# Nanobody design review: a RelE/ParE family toxin

The target is a bacterial toxin of the RelE/ParE family, from a type II toxin-antitoxin system.

Target sequence: MTIRFIDEALEEFLDAISYYEEAGSGLGERFQNEVDRCVSSIAARPEIYRIRSGTHRRINLRMFPYYIPYVIKNEILWVLAVAHSSRRPSYWISRRKPVD

Starting nanobody, numbered sequentially along the chain: EVQLVESGGGLVQPGGSLRLSCTASGMTSRDNIMGWYRQAPGNQRELAATITSGGRTNYADSVKGRFTISRDKNTVYLQMNSLKPEDTAVYYCHLKLYLDTGRSEDYWGQGTQVTVSS

Backbone model:
């Protein structure tokens, strides 16, 4: 399955990487690797994530206070945000419109 | 293909200033992190400063307050002030280019020597 980050999500991803690298050497790379692992696991098993409804349209990072809302459309996994856990879904929900 | 061209190194007295530049060509994506790493003889390569395509900066503690990173599109600059002998190293331009898949590619310059000596 093809993975795509919308522009806003990619900017959030880069900002978080930079933030964590400033907080501790190597933390930015660990953050990037965990995001990559999470998104790749969804893309590798689309039948599981497509069939399971509702609560599986976002994934929480295990080691960082972030979550990744996504949508699967036309065999593309769209990452809508790289969002800090304190941020409410309302700020990225409208991002589905351009993908749809 | 992506290529990085560095310039601006040289010999300077302690307390002096230098400005490094690096121009990236052949990039296929706007989303990237550019920066400078340095390697002194006998040491591992270490981060000096980075700047994202959106302008967010990051500095190593050892250079914070003395170095300023900035960029103009595909060219990154490192203004190095109040230079110390411990800043003597080969400085490498680094580009981490992000694809819209979330994957990244790393590119390195050939290095430019900075020598701070009395």
């Amino acid at each position: 399955m093809t993975i795509r980050f919308i522009d806003e999500a990619l900017e959030e991803f880069l900002d978080a990487i930079s933030y964590y690298e400033e907080a501790g050497s190597g933390l930015g790379e660990r953050f990037q690797n965990e995001v990559d692992r999470c998104v790749s696991s969804i893309a590798a098993r689309p039948e599981i994530y497509r069939i399971r409804s509702g609560t599986h349209r976002r994934i929480n990072l295990r080691m960082f206070p972030y979550y990744i809302p996504y949508v699967i459309k036309n065999e593309i996994l769209w990452v809508l945000a790289v969002a800090h856990s304190s941020r409410r879904p309302s700020y990225w929900i409208s991002r589905r419109k351009p993908v749809d | 293909e992506v290529q990085l061209v560095e310039s601006g190194g040289g010999l300077v007295q302690p307390g002096g200033s230098l400005r490094l530049s690096c121009t990236a060509s052949g990039m296929t994506s706007r989303d990237n992190i550019m920066g400078w790493y340095r390697q002194a003889p006998g040491n591992q390569r270490e981060l000096a400063a980075t700047i994202t395509s959106g302008g967010r900066t990051n500095y190593a503690d050892s250079v914070k307050g003395r170095f300023t990173i900035s960029r103009d599109k595909n060219t990154v600059y490192l203004q190095m002030n109040s230079l110390k002998p411990e800043d003597t190293a080969v400085y490498y331009c680094h580009l981490k280019l992000y694809l819209d898949t979330g994957r990244s590619e790393d590119y390195w310059g050939q290095g430019t020597q900075v020598t701070v000596s009395s």

All structures and binding effects described here came from a structure prediction model's assessment of the interface, and none was measured.

## CDR2 and its neighbouring loops

The first mutant carried R56→G in CDR2, and its predicted affinity fell sharply against the starting design, which served as the template. R56 had rested against D15, S18 and Y19 on a target helix. Glycine offers no side chain to cover that surface and also loosens the backbone. Either change could explain why the model no longer placed the nanobody reliably.

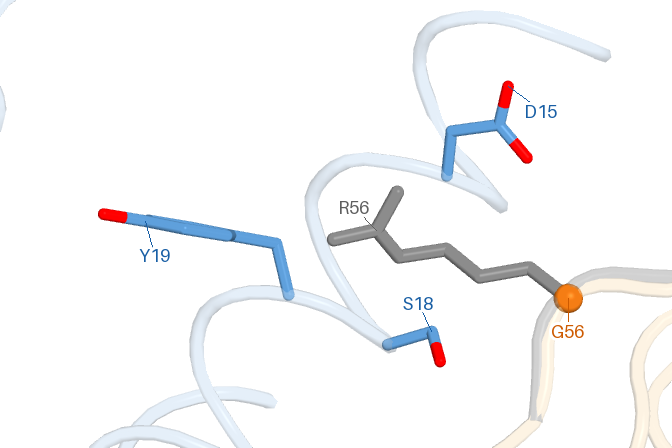
R56→G near target D15, S18 and Y19, with the mutant laid onto the template's pose and, as in all close-ups, the old side chain gray, the new one orange and the target's residues blue. Only one of the repeated predictions is pictured each time, with dashes for its possible hydrogen bonds; the text follows the consensus of the predictions, so the two can differ.

Combining D31→P, S53→A, R56→K and S104→Y gave a large predicted loss. In the template, CDR1 residue D31 lay against target L10, CDR2 residue S53 grazed L14, R56 covered its helical patch, and CDR3 residue S104 hydrogen-bonded to Q32. Proline restricts the backbone, lysine keeps arginine's charge without its flat guanidinium group, and tyrosine needs much more room than serine. The mutant had no dependable binding mode, and the loss could not be assigned to any one edit.

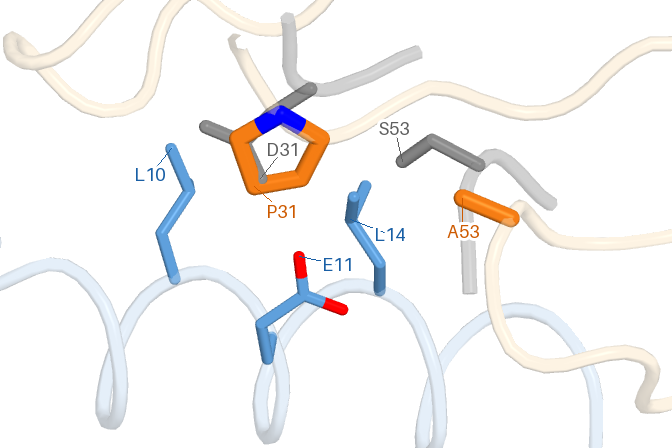
D31→P and S53→A beside target L10, E11 and L14.

With K96→N, near the base of CDR3, computed binding went down steeply. K96 had made only marginal contact with target Q32, and the position of the asparagine mutant was uncertain. The lysine may have supported the loop or helped attract an acidic target surface, but so faint a contact did not explain the result.

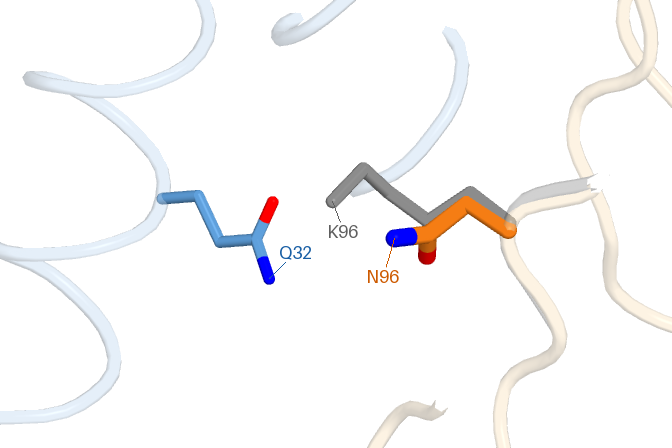
K96→N near target Q32, with the mutant superimposed on the template's pose.

The predicted effect of R56→Q was strongly negative. Glutamine is polar and can form hydrogen bonds, but it is neutral and shorter than arginine. No trustworthy arrangement emerged to replace the contacts with target D15, S18 and Y19. Together with the glycine mutant, this suggested that the patch favored arginine's reach, its positive charge near D15, or both.

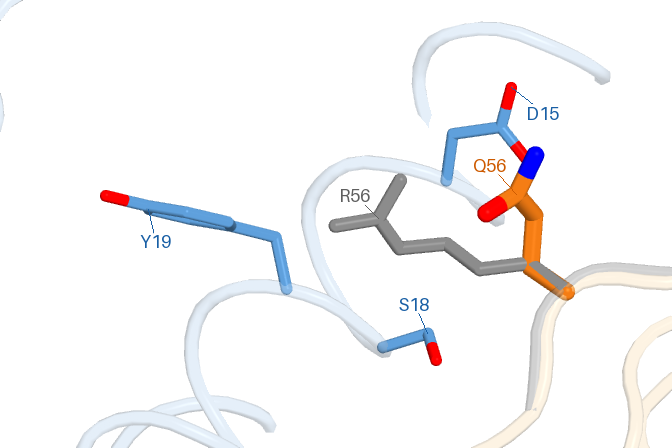
R56→Q near target D15, S18 and Y19, overlaid on the template's pose.

## CDR3 and the flank of CDR1

Y98→W in CDR3 was far inferior to the template by the score. Y98 had sat against the hydrophobic target residues L10, L14 and I17, while also touching and hydrogen-bonding to Q32. Tryptophan is aromatic too, but its fused rings are broader and its hydrogen-bond donor points elsewhere. The model could not settle on a complex, perhaps because the site had too little room for the larger ring system.

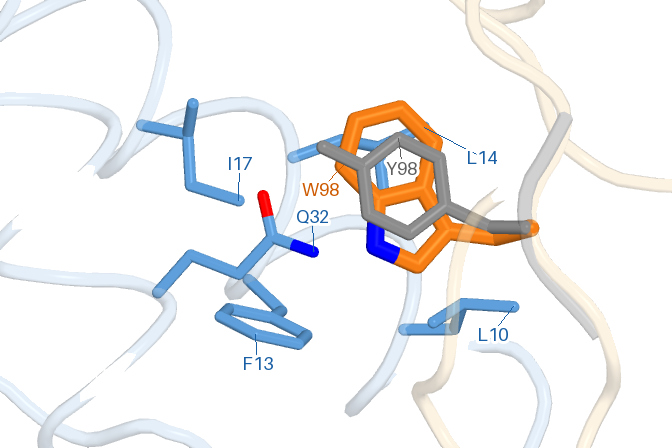
Y98→W among target L10, F13, L14, I17 and Q32.

Predicted affinity also dropped a long way with R30→F in CDR1. R30 had no consistent contact with the target, and the mutant could not be located with confidence, so the contacts offered no explanation. The edit exchanged a positive charge for a hydrophobic ring, which might have altered the loop's shape or its longer-range electrostatics.

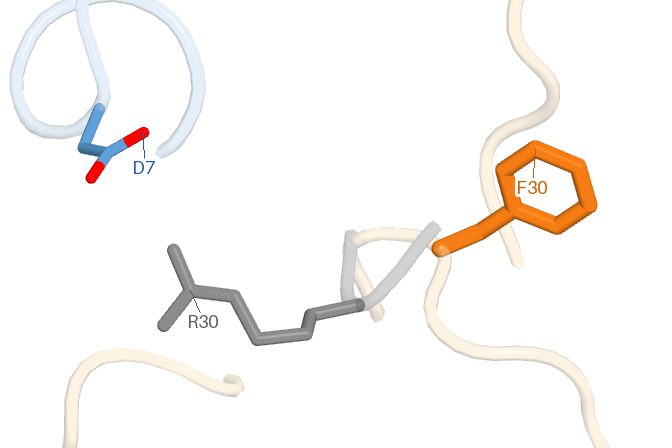
R30→F shown with target D7.

The next mutant combined D31→L with three CDR3 edits, D100→I, T101→S and G102→S, for a clear predicted loss. In the template, D100 formed a salt bridge with target R4 and a backbone-to-backbone hydrogen bond with F5, on a target strand. T101 brushed I3, R4 and F5, and G102 brushed F5 and F13. Isoleucine cannot make the salt bridge, serine allows fewer backbone conformations than glycine, and leucine made position 31 hydrophobic where it met target L10. With the new complex poorly defined, these effects could not be separated.

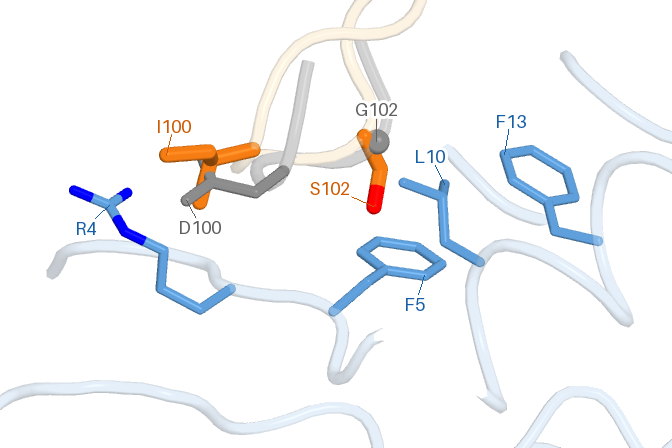
G102→S and D100→I near target R4, F5, L10 and F13, with the mutant laid onto the template's pose.

D31→F, T52→D, Y98→F and T101→Y together sent computed binding far down. CDR2 residue T52 had lightly touched target L14, D15 and S18, so an aspartate there risked repulsion from D15. The rings at 31 and 101 added bulk near target L10 and the strand, respectively, while F98 lacked the hydroxyl for a hydrogen bond to Q32. No credible docking was found, and none of the edits could be singled out.

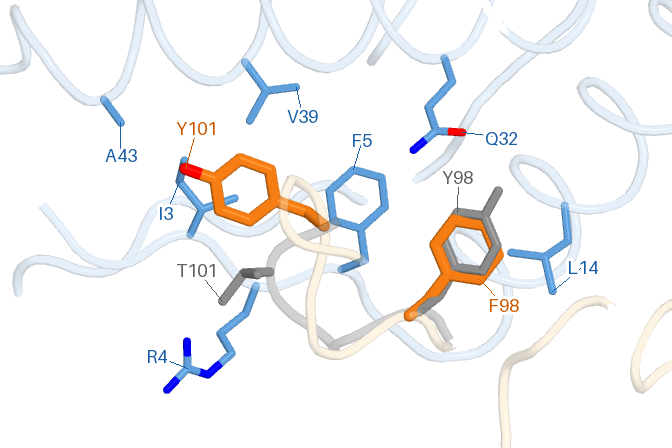
T101→Y and Y98→F with target I3, R4, F5, L14, Q32, V39 and A43, overlaid on the template's pose.

Reversing a charge with R30→E produced a large predicted loss and left the nanobody's placement unresolved. As with phenylalanine, there was no steady R30 contact whose removal would account for it. Both edits took away a positive charge on a loop near acidic target D7, which made electrostatics a plausible, though unproven, common cause.

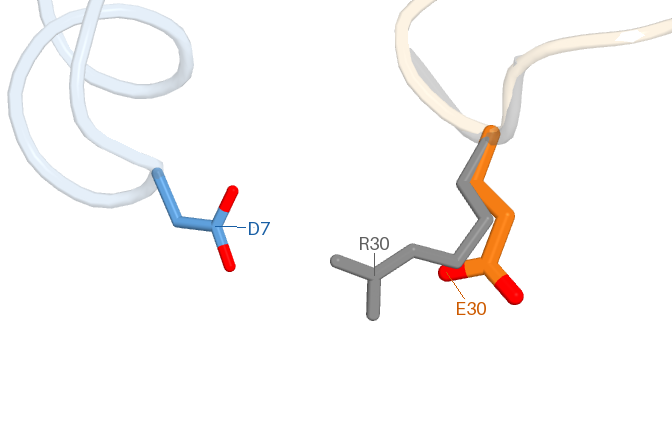
R30→E shown with target D7, superimposed on the template's pose.

## The helical face and the strand edge

With I33→M in CDR1, predicted affinity rose clearly, and this mutant became the template. I33 had leaned on target L14, whereas the longer, more flexible methionine reached S18. Elsewhere, binder R56 gained a salt bridge with target D15, and binder D31 no longer sat close to the like charge of target D7. The gain may therefore have come from a small adjustment of the whole interface as much as from methionine's own contact.

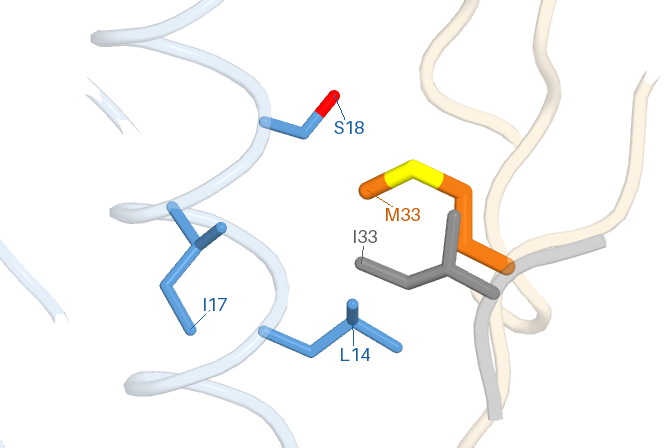
I33→M beside target L14, I17 and S18.

On this template, T101→S had a strongly negative predicted effect. The edit removed just a methyl group from a residue that only skimmed target I3, R4 and F5, yet the model lost confidence in the binding mode. Threonine's branched side chain may have steadied CDR3 in this background, but the contacts alone did not account for so large a change.

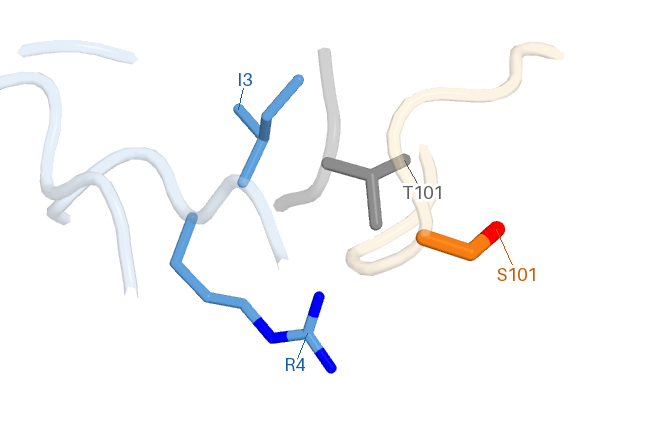
T101→S near target I3 and R4, laid onto the template's pose.

D31→N brought a clear predicted gain and was carried forward. In the template, D31 touched target L10 but lay near the negative charge of E11. Asparagine, similar in size and neutral, kept the L10 contact, settled against E11 and hydrogen-bonded to D7. Binder N58 also gained a hydrogen bond to target S18. The likely lesson was that an amide, able to donate hydrogen bonds, suited this acidic stretch better than another carboxylate.

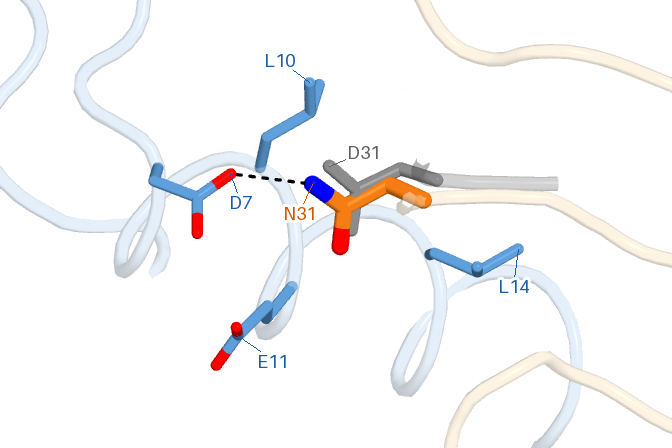
D31→N among target D7, L10, E11 and L14.

The mutant with N32→A, M33→I, Y98→F and T101→S was clearly superior by the score and became the template. F98 kept the contacts with target L10, L14 and I17 and added F13 and Q32. The tyrosine it replaced was by then no longer hydrogen-bonding to Q32, so its hydroxyl may have been dispensable. The restored I33 met L14 and I17, where methionine had met L14 and S18. Binder A32, like the asparagine before it, only grazed L14, and S101 stayed in light contact with I3 and F5.

Framework residue K64 gained a salt bridge to target E22. Meanwhile, the R56 salt bridge to target D15 disappeared, as did the contacts of binder N31 with E11 and binder T52 with L14. Fuller hydrophobic packing was a reasonable explanation for the gain, although no edit could take the credit alone. The combination included T101→S, which had been costly by itself, and undid the previously favorable I33→M, so these preferences appeared to depend on the surrounding sequence.

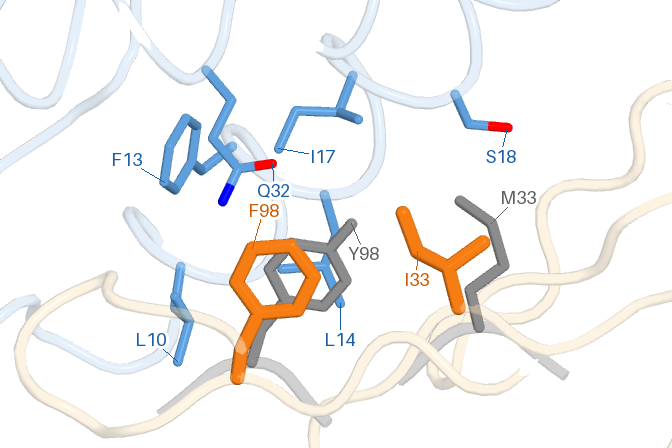
Y98→F and M33→I against target L10, F13, L14, I17, S18 and Q32.

## Position 101 in CDR3 and position 56 in CDR2

Computed binding went down sharply with S101→V. Where serine had only brushed target I3 and F5, valine pressed against both and against D36. Binder L47 picked up target E21 and E22, and binder T52 regained L14. However, binder D100 lost its backbone hydrogen bond to target F5, and target E22 lost both its contact with N58 and its salt bridge with K64. Valine seemed to have shifted the nanobody, adding packing at the cost of polar anchors at opposite ends of the interface.

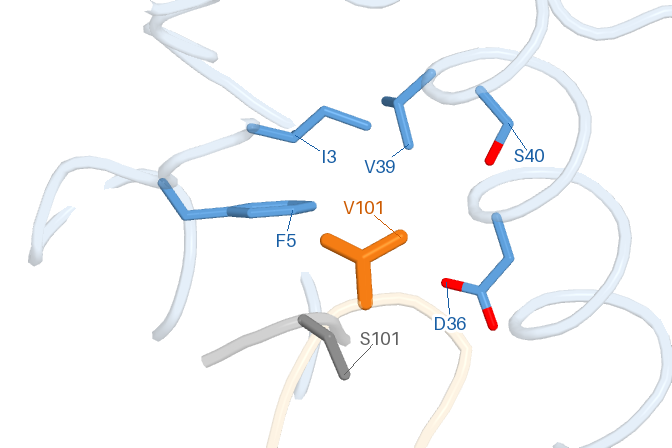
S101→V near target I3, F5, D36, V39 and S40, with the template laid onto the mutant's pose.

S101→K likewise gave a large predicted loss, this time with no well-defined complex. A long, positive side chain replaced a small one beside target I3 and F5, and near the positive R4. Crowding or repulsion could have disturbed the pairing of CDR3 with the strand. Only the small hydroxyl-bearing residues had fared well here, and even the choice between them depended on context.

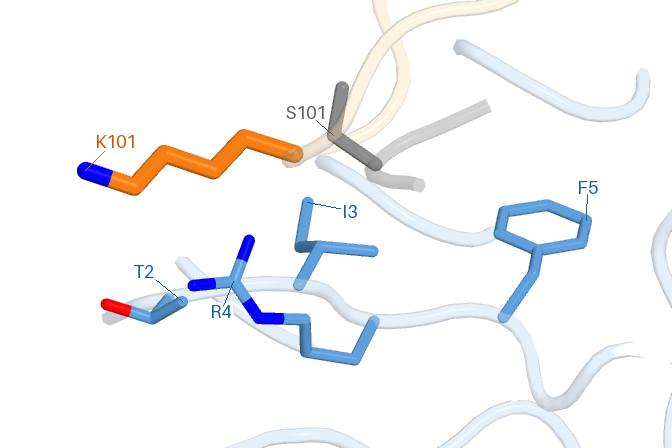
S101→K near target T2, I3, R4 and F5, overlaid on the template's pose.

For R56→M, the predicted effect was clearly negative, and the template was kept. Methionine preserved arginine's contacts with target D15 and Y19, and binder T52 gained a hydrogen bond to D15. A long neutral side chain could thus cover the patch without matching arginine. The template had no salt bridge at this position, but a positive charge near D15 may still have helped, a reading consistent with the glycine and glutamine mutants.

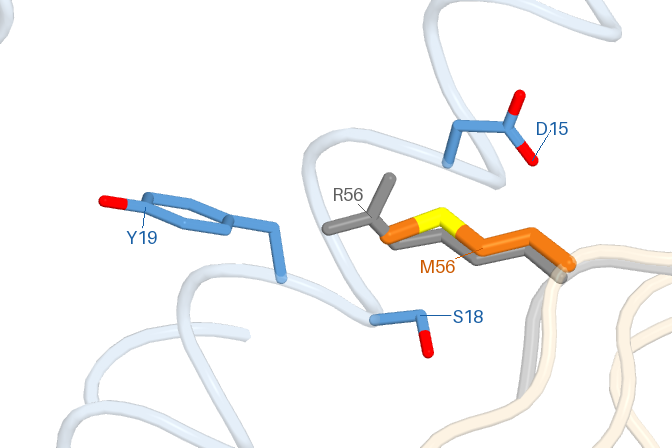
R56→M beside target D15, S18 and Y19.

## The interface as a whole

The best design was the mutant that combined N32→A, M33→I, Y98→F and T101→S on the N31 template. Its net edits from the start were D31→N, N32→A, Y98→F and T101→S. Its predicted binding was far better than the starting design's, and its interface was modelled with moderate confidence.

Final sequence: EVQLVESGGGLVQPGGSLRLSCTASGMTSRNAIMGWYRQAPGNQRELAATITSGGRTNYADSVKGRFTISRDKNTVYLQMNSLKPEDTAVYYCHLKLFLDSGRSEDYWGQGTQVTVSS

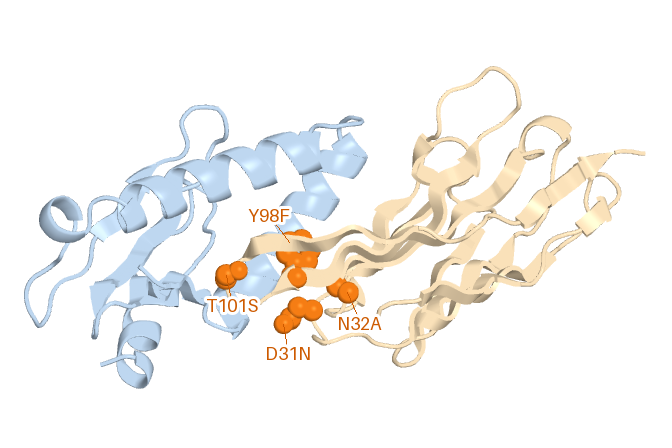
The whole final complex, with the target pale blue, the nanobody pale orange and the side chains that differ from the start shown as orange spheres.

The predictions favored a hydrophobic core, with binder F98 against target L10, F13, L14, I17 and Q32, and I33 against L14 and I17. Position 98 suited a single aromatic ring over tryptophan, while 33 accepted isoleucine or methionine depending on its neighbours. At 31, near acidic target D7 and E11, neutral asparagine was preferred to aspartate. At 56, against target D15 and Y19, arginine outperformed every replacement tried alone.

Polar contacts framed that core. Binder N58 hydrogen-bonded to the backbone of target S18, the Y59 backbone and the K64 side chain engaged target E22, and binder S104 hydrogen-bonded to Q32. The D100 backbone paired with target F5, next to a position 101 that was best kept small and polar. The predictions argued against valine or lysine at 101, against removing the positive charge of binder R30 or K96 despite their minimal contact, and against extra packing that came at the expense of the anchors on target F5 and E22.